Our target is a bacterial phage gp6-like head-tail connector protein.

Here is its sequence: MQRIDLARAKLHLRVDGDEEDALIEGWIAAAYLAIEGKIFAKLYEDQAEIPEGAVGLVIDEAIHSAAQLIIGHLYANREAVAPGQAAGIPMGADWLLLPYINTAGGF

And here is our starting nanobody, numbered sequentially along the chain: EVQLVESGGGLVQPGRSLTLSCAASGSISGFSVMGWYRQAPGKQRELVAAIHESVTRYADSVKGRFTISRDNAKNSIYLQMNSLRPEDTALYYCARADVLPGDEVYWGQGTQVTVSS

Structure prediction before any mutation:
């Protein structure tokens, strides 16, 4: 699946203006970094993009849902994230990532 | 404040089926994840199944036997438990995680499922 882009994030968040575009782009990036850190794998939009020998996963519906939840959480709490900084993962998003992590780490 | 009420537990023989229900007092939003946990005596509580929108996830131990579903009109989720085994014996909790406005998790009181010959 494609990564959530700015336009789709704004639609999901019901944001009409452009004033927060840079913040939302930062939160999108932070959400995907958080998921990658949790599952210990890089995320790709399709199988062909995964380099040989890389630990990578293709974005599926569960990863897409987790990203939406994390972006929504950051937006609602107005958390500042630095470029390249991973976000914290709210507990509901963790439940969706369970099959990508061992059960000893989540709950 | 969200309240969760489970029902449908009981004593059943191995190989039989049960359906658990959980009614939520507040509406289930696109920023809510619903799930079922279970805790057997002397064990840690474990996630059994989760649902967000149409996306479902299952613990490996129940995959193919249990099905989580949701009815938004009734603010309810269900757990269809087929091919029950003695190791499924546990107190089953409905859980709701709201990522908005905070990072809140709500728990039901639990419903007992006992699978015994």
């Amino acid at each position: 699946m494609q990564r959530i882009d700015l336009a789709r994030a704004k639609l999901h968040l019901r944001v009409d203006g452009d004033e927060e575009d840079a913040l939302i782009e930062g939160w999108i990036a932070a959400a995907y970094l958080a998921i990658e850190g949790k599952i210990f794998a890089k995320l790709y939009e399709d199988q062909a993009e995964i380099p040989e020998g890389a630990v990578g996963l293709v974005i599926d519906e569960a990863i897409h849902s987790a990203a939406q939840l994390i972006i929504g959480h950051l937006y609602a709490n107005r958390e500042a994230v630095a470029p390249g900084q991973a976000a914290g993962i709210p507990m509901g998003a963790d439940w969706l990532l369970l099959p990508y992590i061992n059960t000893a780490g989540g709950f | 404040e969200v309240q969760l009420v489970e029902s449908g537990g009981g004593l059943v023989q191995p190989g039989r089926s049960l359906t658990l229900s959980c009614a939520a007092s507040g509406s289930i939003s696109g920023f809510s994840v619903m799930g079922w946990y279970r805790q057997a005596p002397g064990k840690q509580r474990e996630l059994v199944a989760a649902i967000h929108e149409s996306v479902t996830r299952y613990a490996d131990s129940v995959k193919g036997r249990f099905t989580i579903s949701r009815d938004n009109a009734k603010n309810s989720i269900y757990l269809q438990m087929n091919s029950l085994r003695p190791e499924d014996t546990a107190l089953y909790y409905c859980a709701r995680a709201d990522v908005l406005p905070g990072d809140e998790v709500y728990w039901g009181q639990g419903t007992q499922v006992t699978v015994s010959s």

Every structure and binding effect I describe is a computational prediction, not a measurement.

## Variant 1: Phe31Trp

Applied to the binder's CDR1 loop, Phe31Trp is predicted to benefit binding. The phenylalanine lies against target His12 and Gly72. Tryptophan keeps Gly72 and trades His12 for Leu69, while binder Asp103 picks up target His73. The broader ring may simply reach the hydrophobic leucine more easily. We carry this mutation forward.

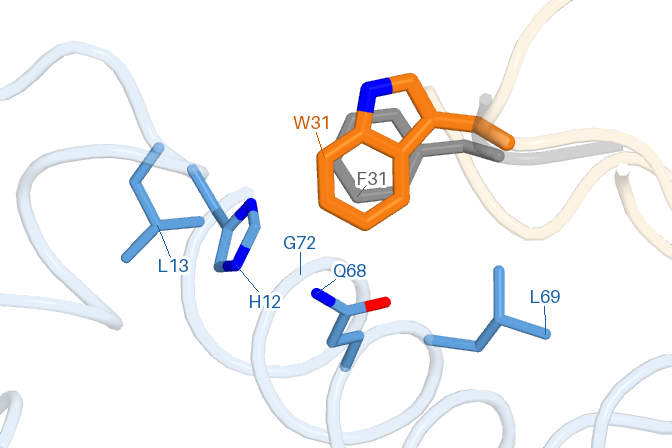
Phe31Trp, with the old side chain gray, the new one orange, and target residues, including His12, Leu69 and Gly72, blue. Only one of the repeated predictions is pictured each time, with dashes for its possible hydrogen bonds; the discussion ignores those that don't recur across predictions.

## Variant 2: Pro101Leu

Next comes Pro101Leu in CDR3, and the computed verdict is improved binding. Proline only grazes target Ala76 and Asn77, and leucine makes no lasting contact at all.

The action is elsewhere. Binder Trp31 gains target Leu13 and Gln68, and the backbone of binder Gly102 hydrogen-bonds to target His73, although binder Val33 and Asp103 lose target Leu96 and His73, respectively. Perhaps removing the rigid proline lets the loop settle differently. The best design so far now has Trp31 and Leu101.

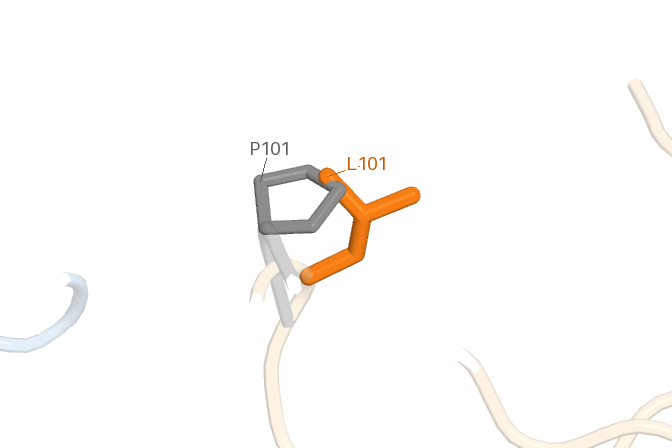
Pro101Leu, with no target residue near enough to draw.

## Variant 3: Trp31Phe

If the binder reverts in CDR1 with Trp31Phe, the complex is expected to be less stable. Tryptophan spans target Leu13, Gln68, Leu69 and Gly72, whereas phenylalanine returns to His12 and Gly72. Binder Ala97 also loses target Trp95. The larger ring again seems to cover this helical surface better, so tryptophan stays.

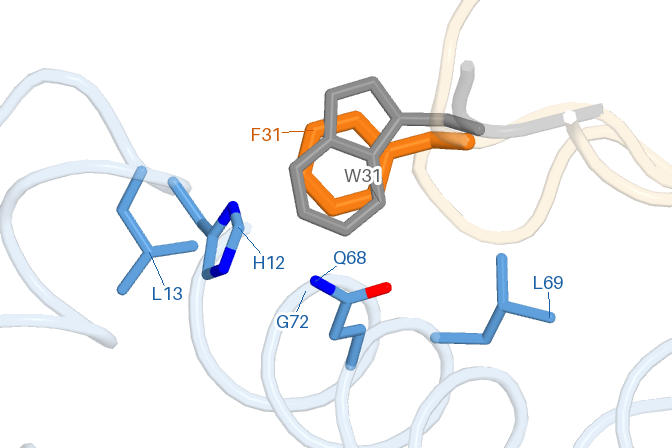
Trp31Phe beside target His12, Leu13, Gln68, Leu69 and Gly72.

## Variant 4: Val99Leu

In predicted binding, the CDR3 variant Val99Leu falls far below the best design so far. Like valine, leucine touches target Leu69 and Pro90 and makes a backbone hydrogen bond to His73, and it adds Ala93. But binder Asp103 loses target Pro90 and its hydrogen bond to the Met91 backbone, and binder Ala97 loses target Trp95. One extra carbon apparently disturbs the neighbours.

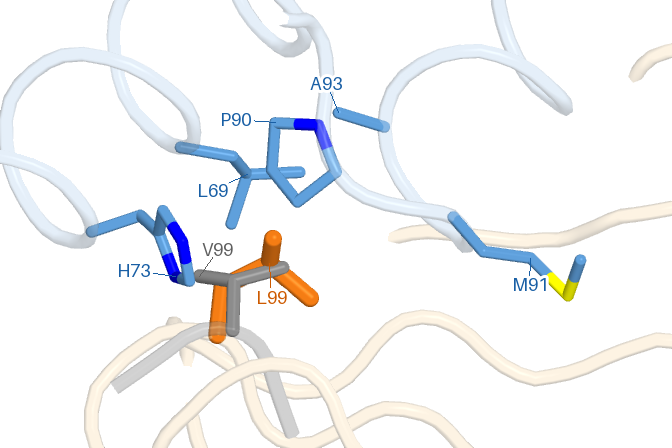
Val99Leu among target Leu69, His73, Pro90, Met91 and Ala93.

## Variant 5: Arg57Asn

Over in CDR2, Arg57Asn is predicted to be neutral for binding. Arginine forms a salt bridge with target Asp60 and rests against Leu96 and Pro99; the shorter asparagine retains only Pro99. This suggests the salt bridge brings little net benefit, as often happens when charges must shed water to pair. We keep arginine.

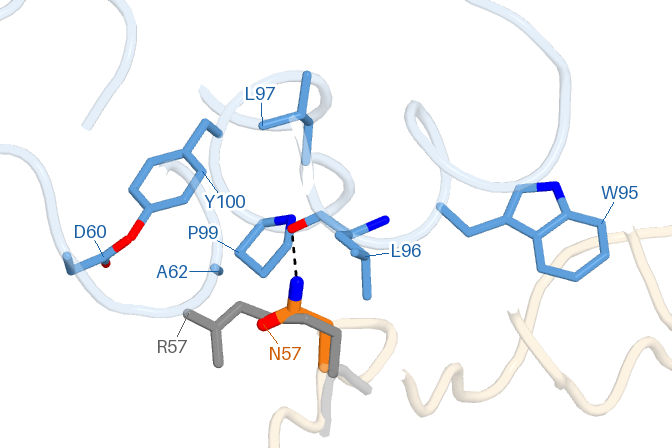
Arg57Asn near target Asp60, Leu96 and Pro99.

## Variant 6: Ala50Met

For Ala50Met, also in CDR2, the modelled verdict is much worse binding. Alanine sits against target Trp95, while methionine meets Leu96 instead. Binder Leu47 loses target Trp95 and Leu98, and binder His52 loses target Leu96. The long side chain probably wedges apart surfaces that a methyl group allows to meet.

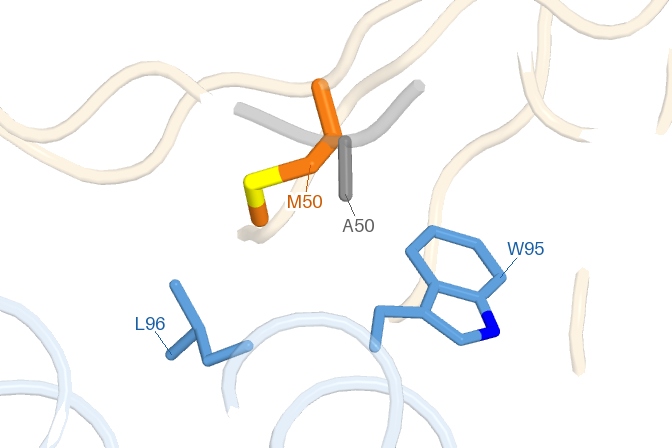
Ala50Met alongside target Trp95 and Leu96.

## Variant 7: Val55Ala

Suppose the binder acquires Val55Ala in CDR2: the complex is predicted to be about as stable as before. Either side chain touches target Glu61 and Ala62, so valine's extra bulk seems dispensable.

Farther away, gains and losses may cancel. Binder Val33 and Leu101 gain target Leu96 and Ala76, respectively, and binder Leu100 gains a backbone hydrogen bond to target Asn77. Meanwhile, binder Trp31 loses target Leu13 and Gln68, and binder Gly102 loses its bond to target His73. We stay with valine.

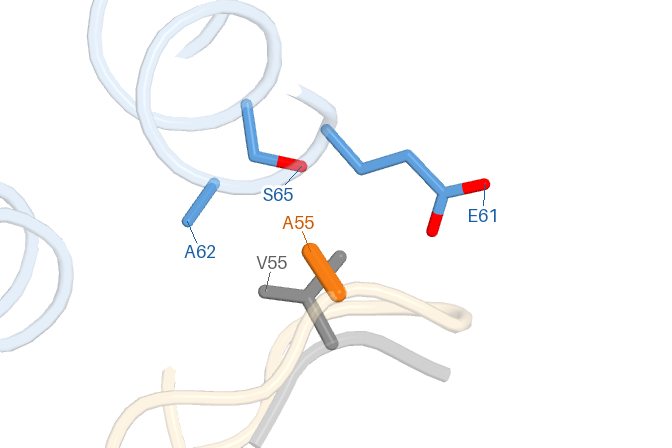
Val55Ala facing target Glu61, Ala62 and Ser65.

## Variant 8: Val99Phe

Back in CDR3, the Val99Phe variant's computed binding greatly underperforms the best design so far. The ring keeps valine's contacts and adds packing against target His73, Gly92 and Ala93. However, binder Val33 loses target Gly92, and binder Leu47 loses target Leu98. Notice that touching more of the target can plausibly just mean crowding it.

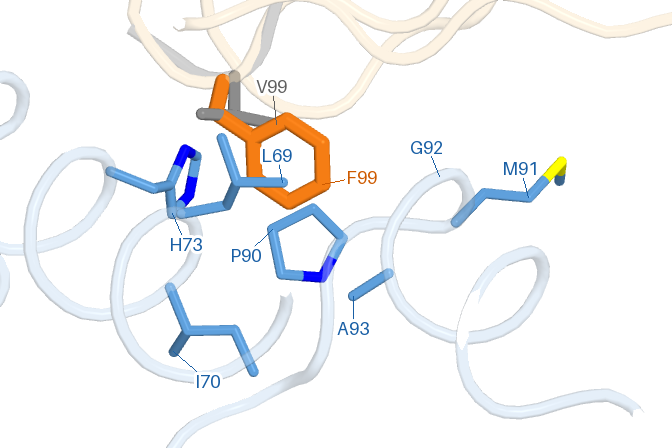
Val99Phe amid target Leu69, His73, Pro90, Gly92 and Ala93.

## Variant 9: Val33Met

Applied to CDR1, Val33Met is predicted to be highly detrimental to binding. Valine nestles against target Leu69, Gly92 and Trp95, and methionine keeps these while adding Leu96. The contacts alone don't explain the drop, though a long, flexible chain may be costly to fit where compact valine sits.

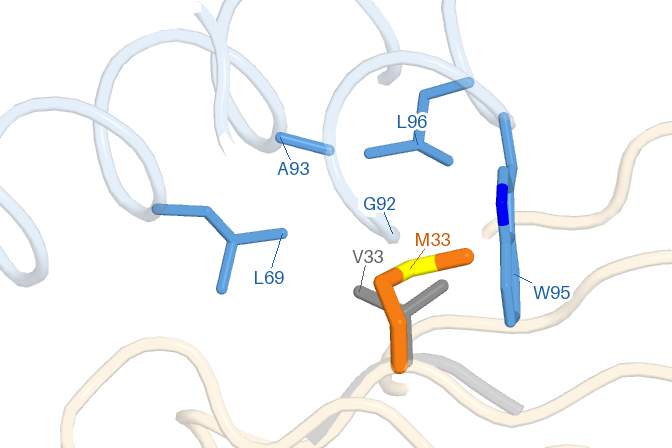
Val33Met with target Leu69, Gly92, Trp95 and Leu96.

## Variant 10: Val99Asn

The predicted verdict on Val99Asn in CDR3 is that binding worsens sharply. Asparagine keeps target Pro90 and the backbone bond to His73, and adds a hydrogen bond to the Met91 backbone. But it loses target Leu69, and binder Trp31 loses target Gln68. The new bond presumably cannot repay burying an amide and giving up valine's hydrophobic fit.

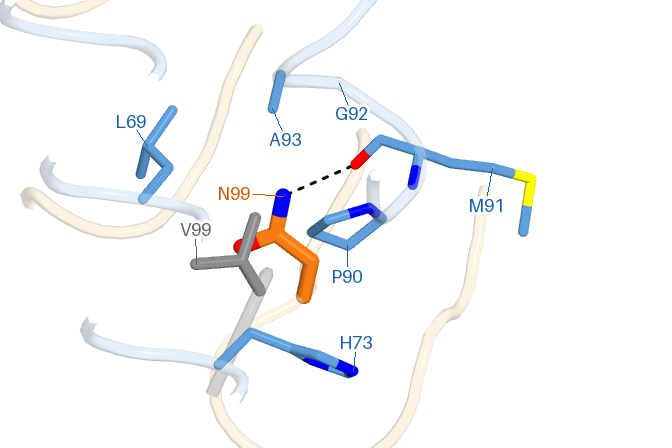
Val99Asn near target Leu69, His73, Pro90 and Met91.

## Variant 11: Trp31Arg

Assuming the binder acquires Trp31Arg in CDR1, the complex is expected to be far less stable. Tryptophan covers target Leu13, Gln68, Leu69 and Gly72. With arginine, the binder cannot be placed reliably, so we have no new contacts to trust. A flexible, charged chain is likely a poor substitute for a flat ring on this largely nonpolar patch.

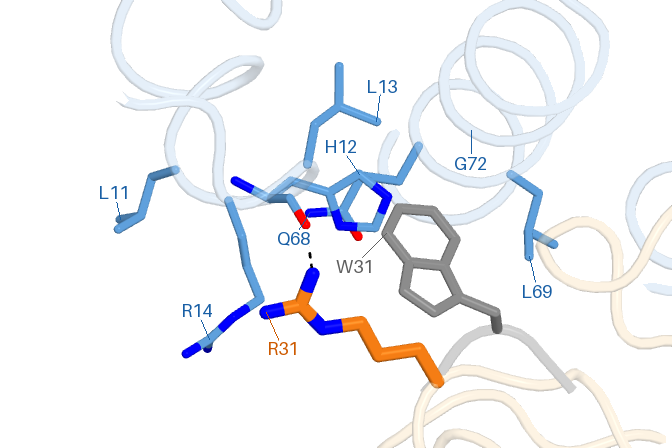
Trp31Arg with target His12, Leu13, Arg14, Gln68, Leu69 and Gly72.

## Variant 12: Tyr58Phe

In modelled binding, the CDR2 variant Tyr58Phe roughly matches the best design so far. Both rings merely brush target Leu98, so the tyrosine hydroxyl appears to contribute little at the interface. We don't carry the mutation forward.

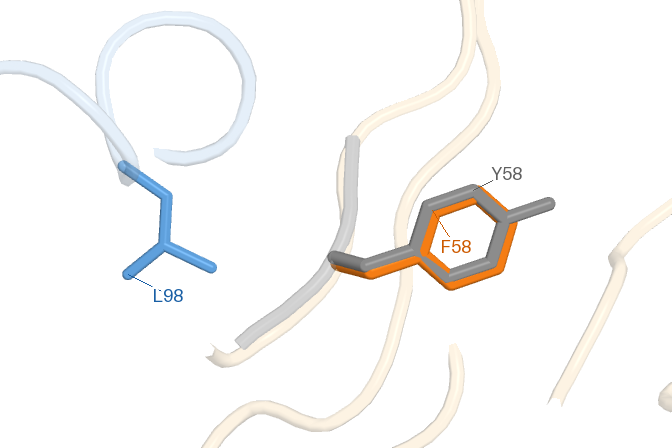
Tyr58Phe next to target Leu98.

## Variant 13: Val33Gln

Introduced into CDR1, Val33Gln is predicted to be very harmful to binding. Valine contacts target Leu69, Gly92 and Trp95, but the glutamine variant yields no dependable bound arrangement to compare. My inference is that glutamine is both too long and too polar for this spot.

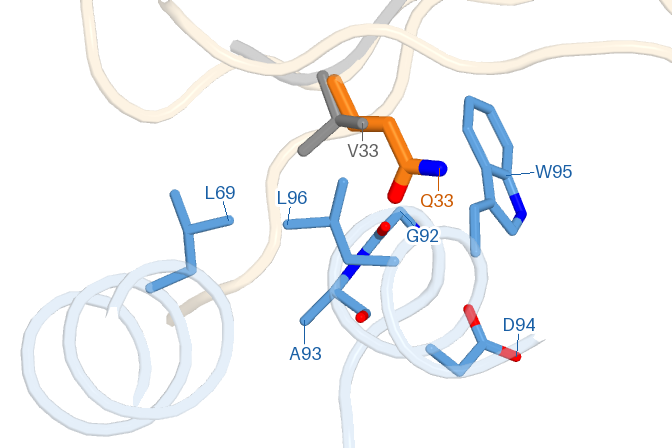
Val33Gln, overlaid on the earlier design's pose, with target Leu69, Gly92, Trp95 and Leu96.

## Variant 14: Val33Leu

For Val33Leu, at the same CDR1 position, the computed verdict is worsened binding. Leucine keeps target Leu69, Gly92 and Trp95 and adds Leu96, while binder Ala97 loses target Trp95. The penalty is smaller than with methionine or glutamine, but all three extend farther than valine, which points to limited room.

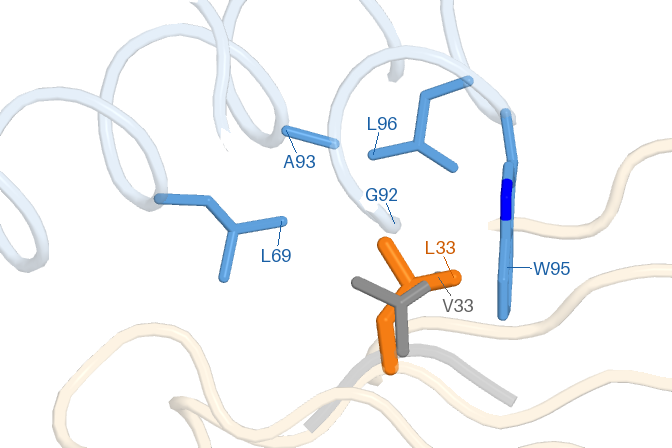
Val33Leu among target Leu69, Gly92, Trp95 and Leu96.

## Variant 15: Ala97Tyr

Give the binder Ala97Tyr in CDR3, and the complex is predicted to be much less stable. Alanine lies directly against target Trp95. With tyrosine, the binder's placement is too uncertain to read contacts from. Most likely the bulky ring competes for space that the target's tryptophan needs.

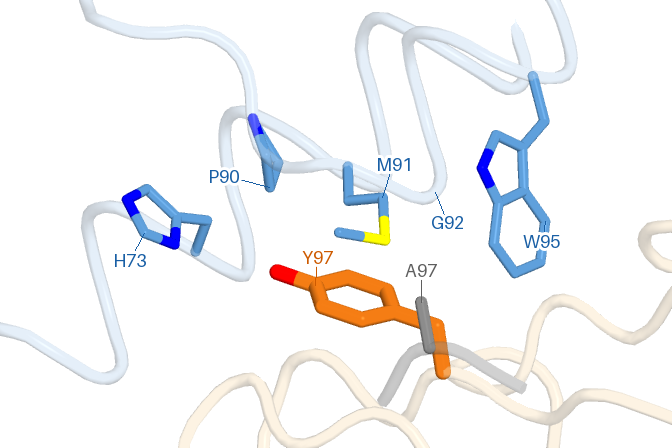
Ala97Tyr beside target His73, Pro90, Met91, Gly92 and Trp95.

## Variant 16: Ala95Leu

Also in CDR3, the Ala95Leu variant's predicted binding trails the best design so far. Both alanine and leucine touch target Trp95, but Tyr37 in the binder's framework now loses its hydrogen bond and its packing with that tryptophan. Leucine seems to hold its own contact at a valuable neighbour's expense.

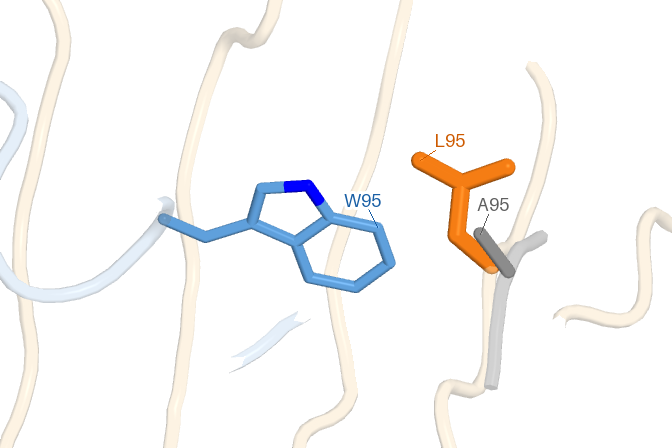
Binder mutation Ala95Leu next to target Trp95.

## Variant 17: Gly35Asn

Applied to CDR1, Gly35Asn is expected to be strongly detrimental to binding. Glycine scarcely reaches target Trp95, whereas asparagine presses against it. In CDR3, binder Gly102 loses its hydrogen bond to target His73, and binder Asp103 loses both target Pro90 and its bond to the Met91 backbone. The space glycine leaves may be what lets the partners sit close.

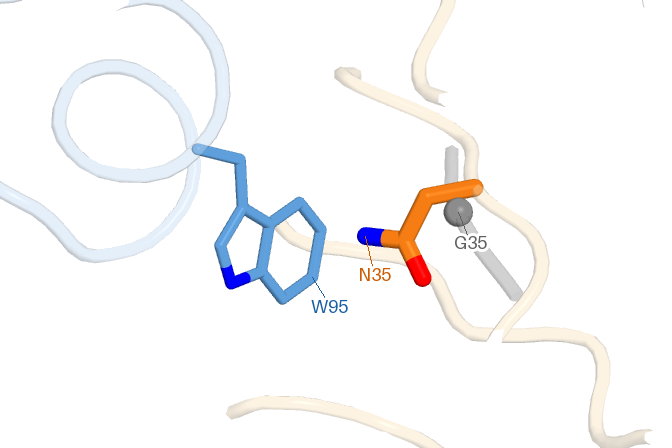
Gly35Asn facing target Trp95.

## Variant 18: Arg57Lys

Our predicted verdict for Arg57Lys in CDR2 is weaker binding. Lysine keeps target Leu96 and Pro99 and adds packing and a hydrogen bond with Tyr100, but loses the Asp60 salt bridge. Remember that asparagine loses that bridge without a penalty, so the contacts don't readily explain this result.

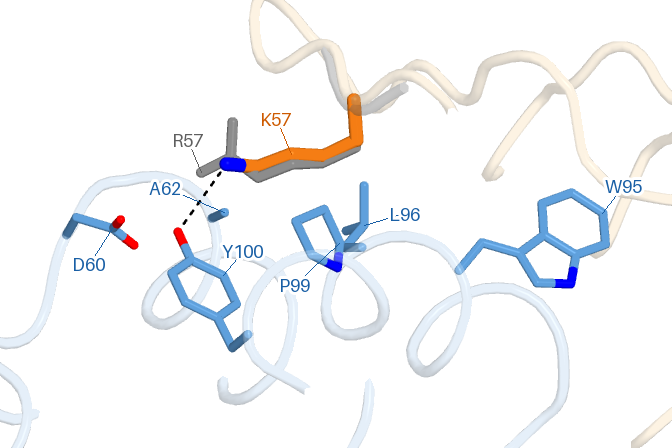
Arg57Lys near target Asp60, Leu96, Pro99 and Tyr100.

## Variant 19: Arg57Gln

If the binder instead acquires Arg57Gln, the complex is predicted to be more stable. Glutamine gives up the salt bridge to target Asp60, keeps Leu96 and Pro99, and adds Ala62 and a hydrogen bond to the Leu96 backbone. Neither asparagine nor lysine makes that bond, so an amide at just this reach may be what helps. We keep this mutation.

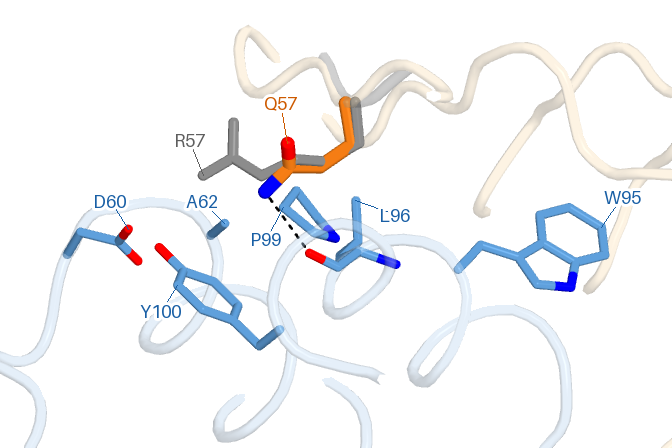
Arg57Gln near target Asp60, Ala62, Leu96 and Pro99.

## The final design

The best design overall combines Phe31Trp, Pro101Leu and Arg57Gln. Its predicted binding is far better than that of the starting nanobody, and its interface is modelled with confidence.

Here is its sequence: EVQLVESGGGLVQPGRSLTLSCAASGSISGWSVMGWYRQAPGKQRELVAAIHESVTQYADSVKGRFTISRDNAKNSIYLQMNSLRPEDTALYYCARADVLLGDEVYWGQGTQVTVSS

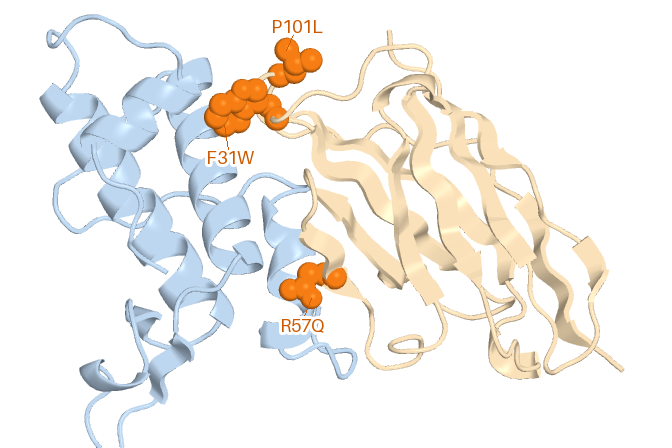
The whole final complex, with the target pale blue, the binder pale orange, and side chains that differ from the start as orange spheres.

So what does this target want? The predictions favor a close-fitting cradle for target Trp95. Binder Tyr37 supplies a hydrogen bond, Leu47 and Val105 add hydrophobic surface, and Gly35, Ala50, Ala95 and Ala97 appear best left small. Against target Leu69, compact valines at binder positions 33 and 99 beat every replacement tried.

Around that core, the predictions favor a broad tryptophan ring at binder position 31, a glutamine at 57 that reaches the target's backbone, and leucine over proline at 101, probably for its effect on the loop. The favored design also retains hydrogen bonds from binder His52 to target Ser65, and from CDR3 to target His73 and Met91. Binder positions 55 and 58 tolerate the small trims we saw.

The predictions argue against arginine at binder position 31, lysine at 57, polar replacements for the core valines and, above all, extra bulk in the core, where a new contact often comes at the cost of a neighbour's.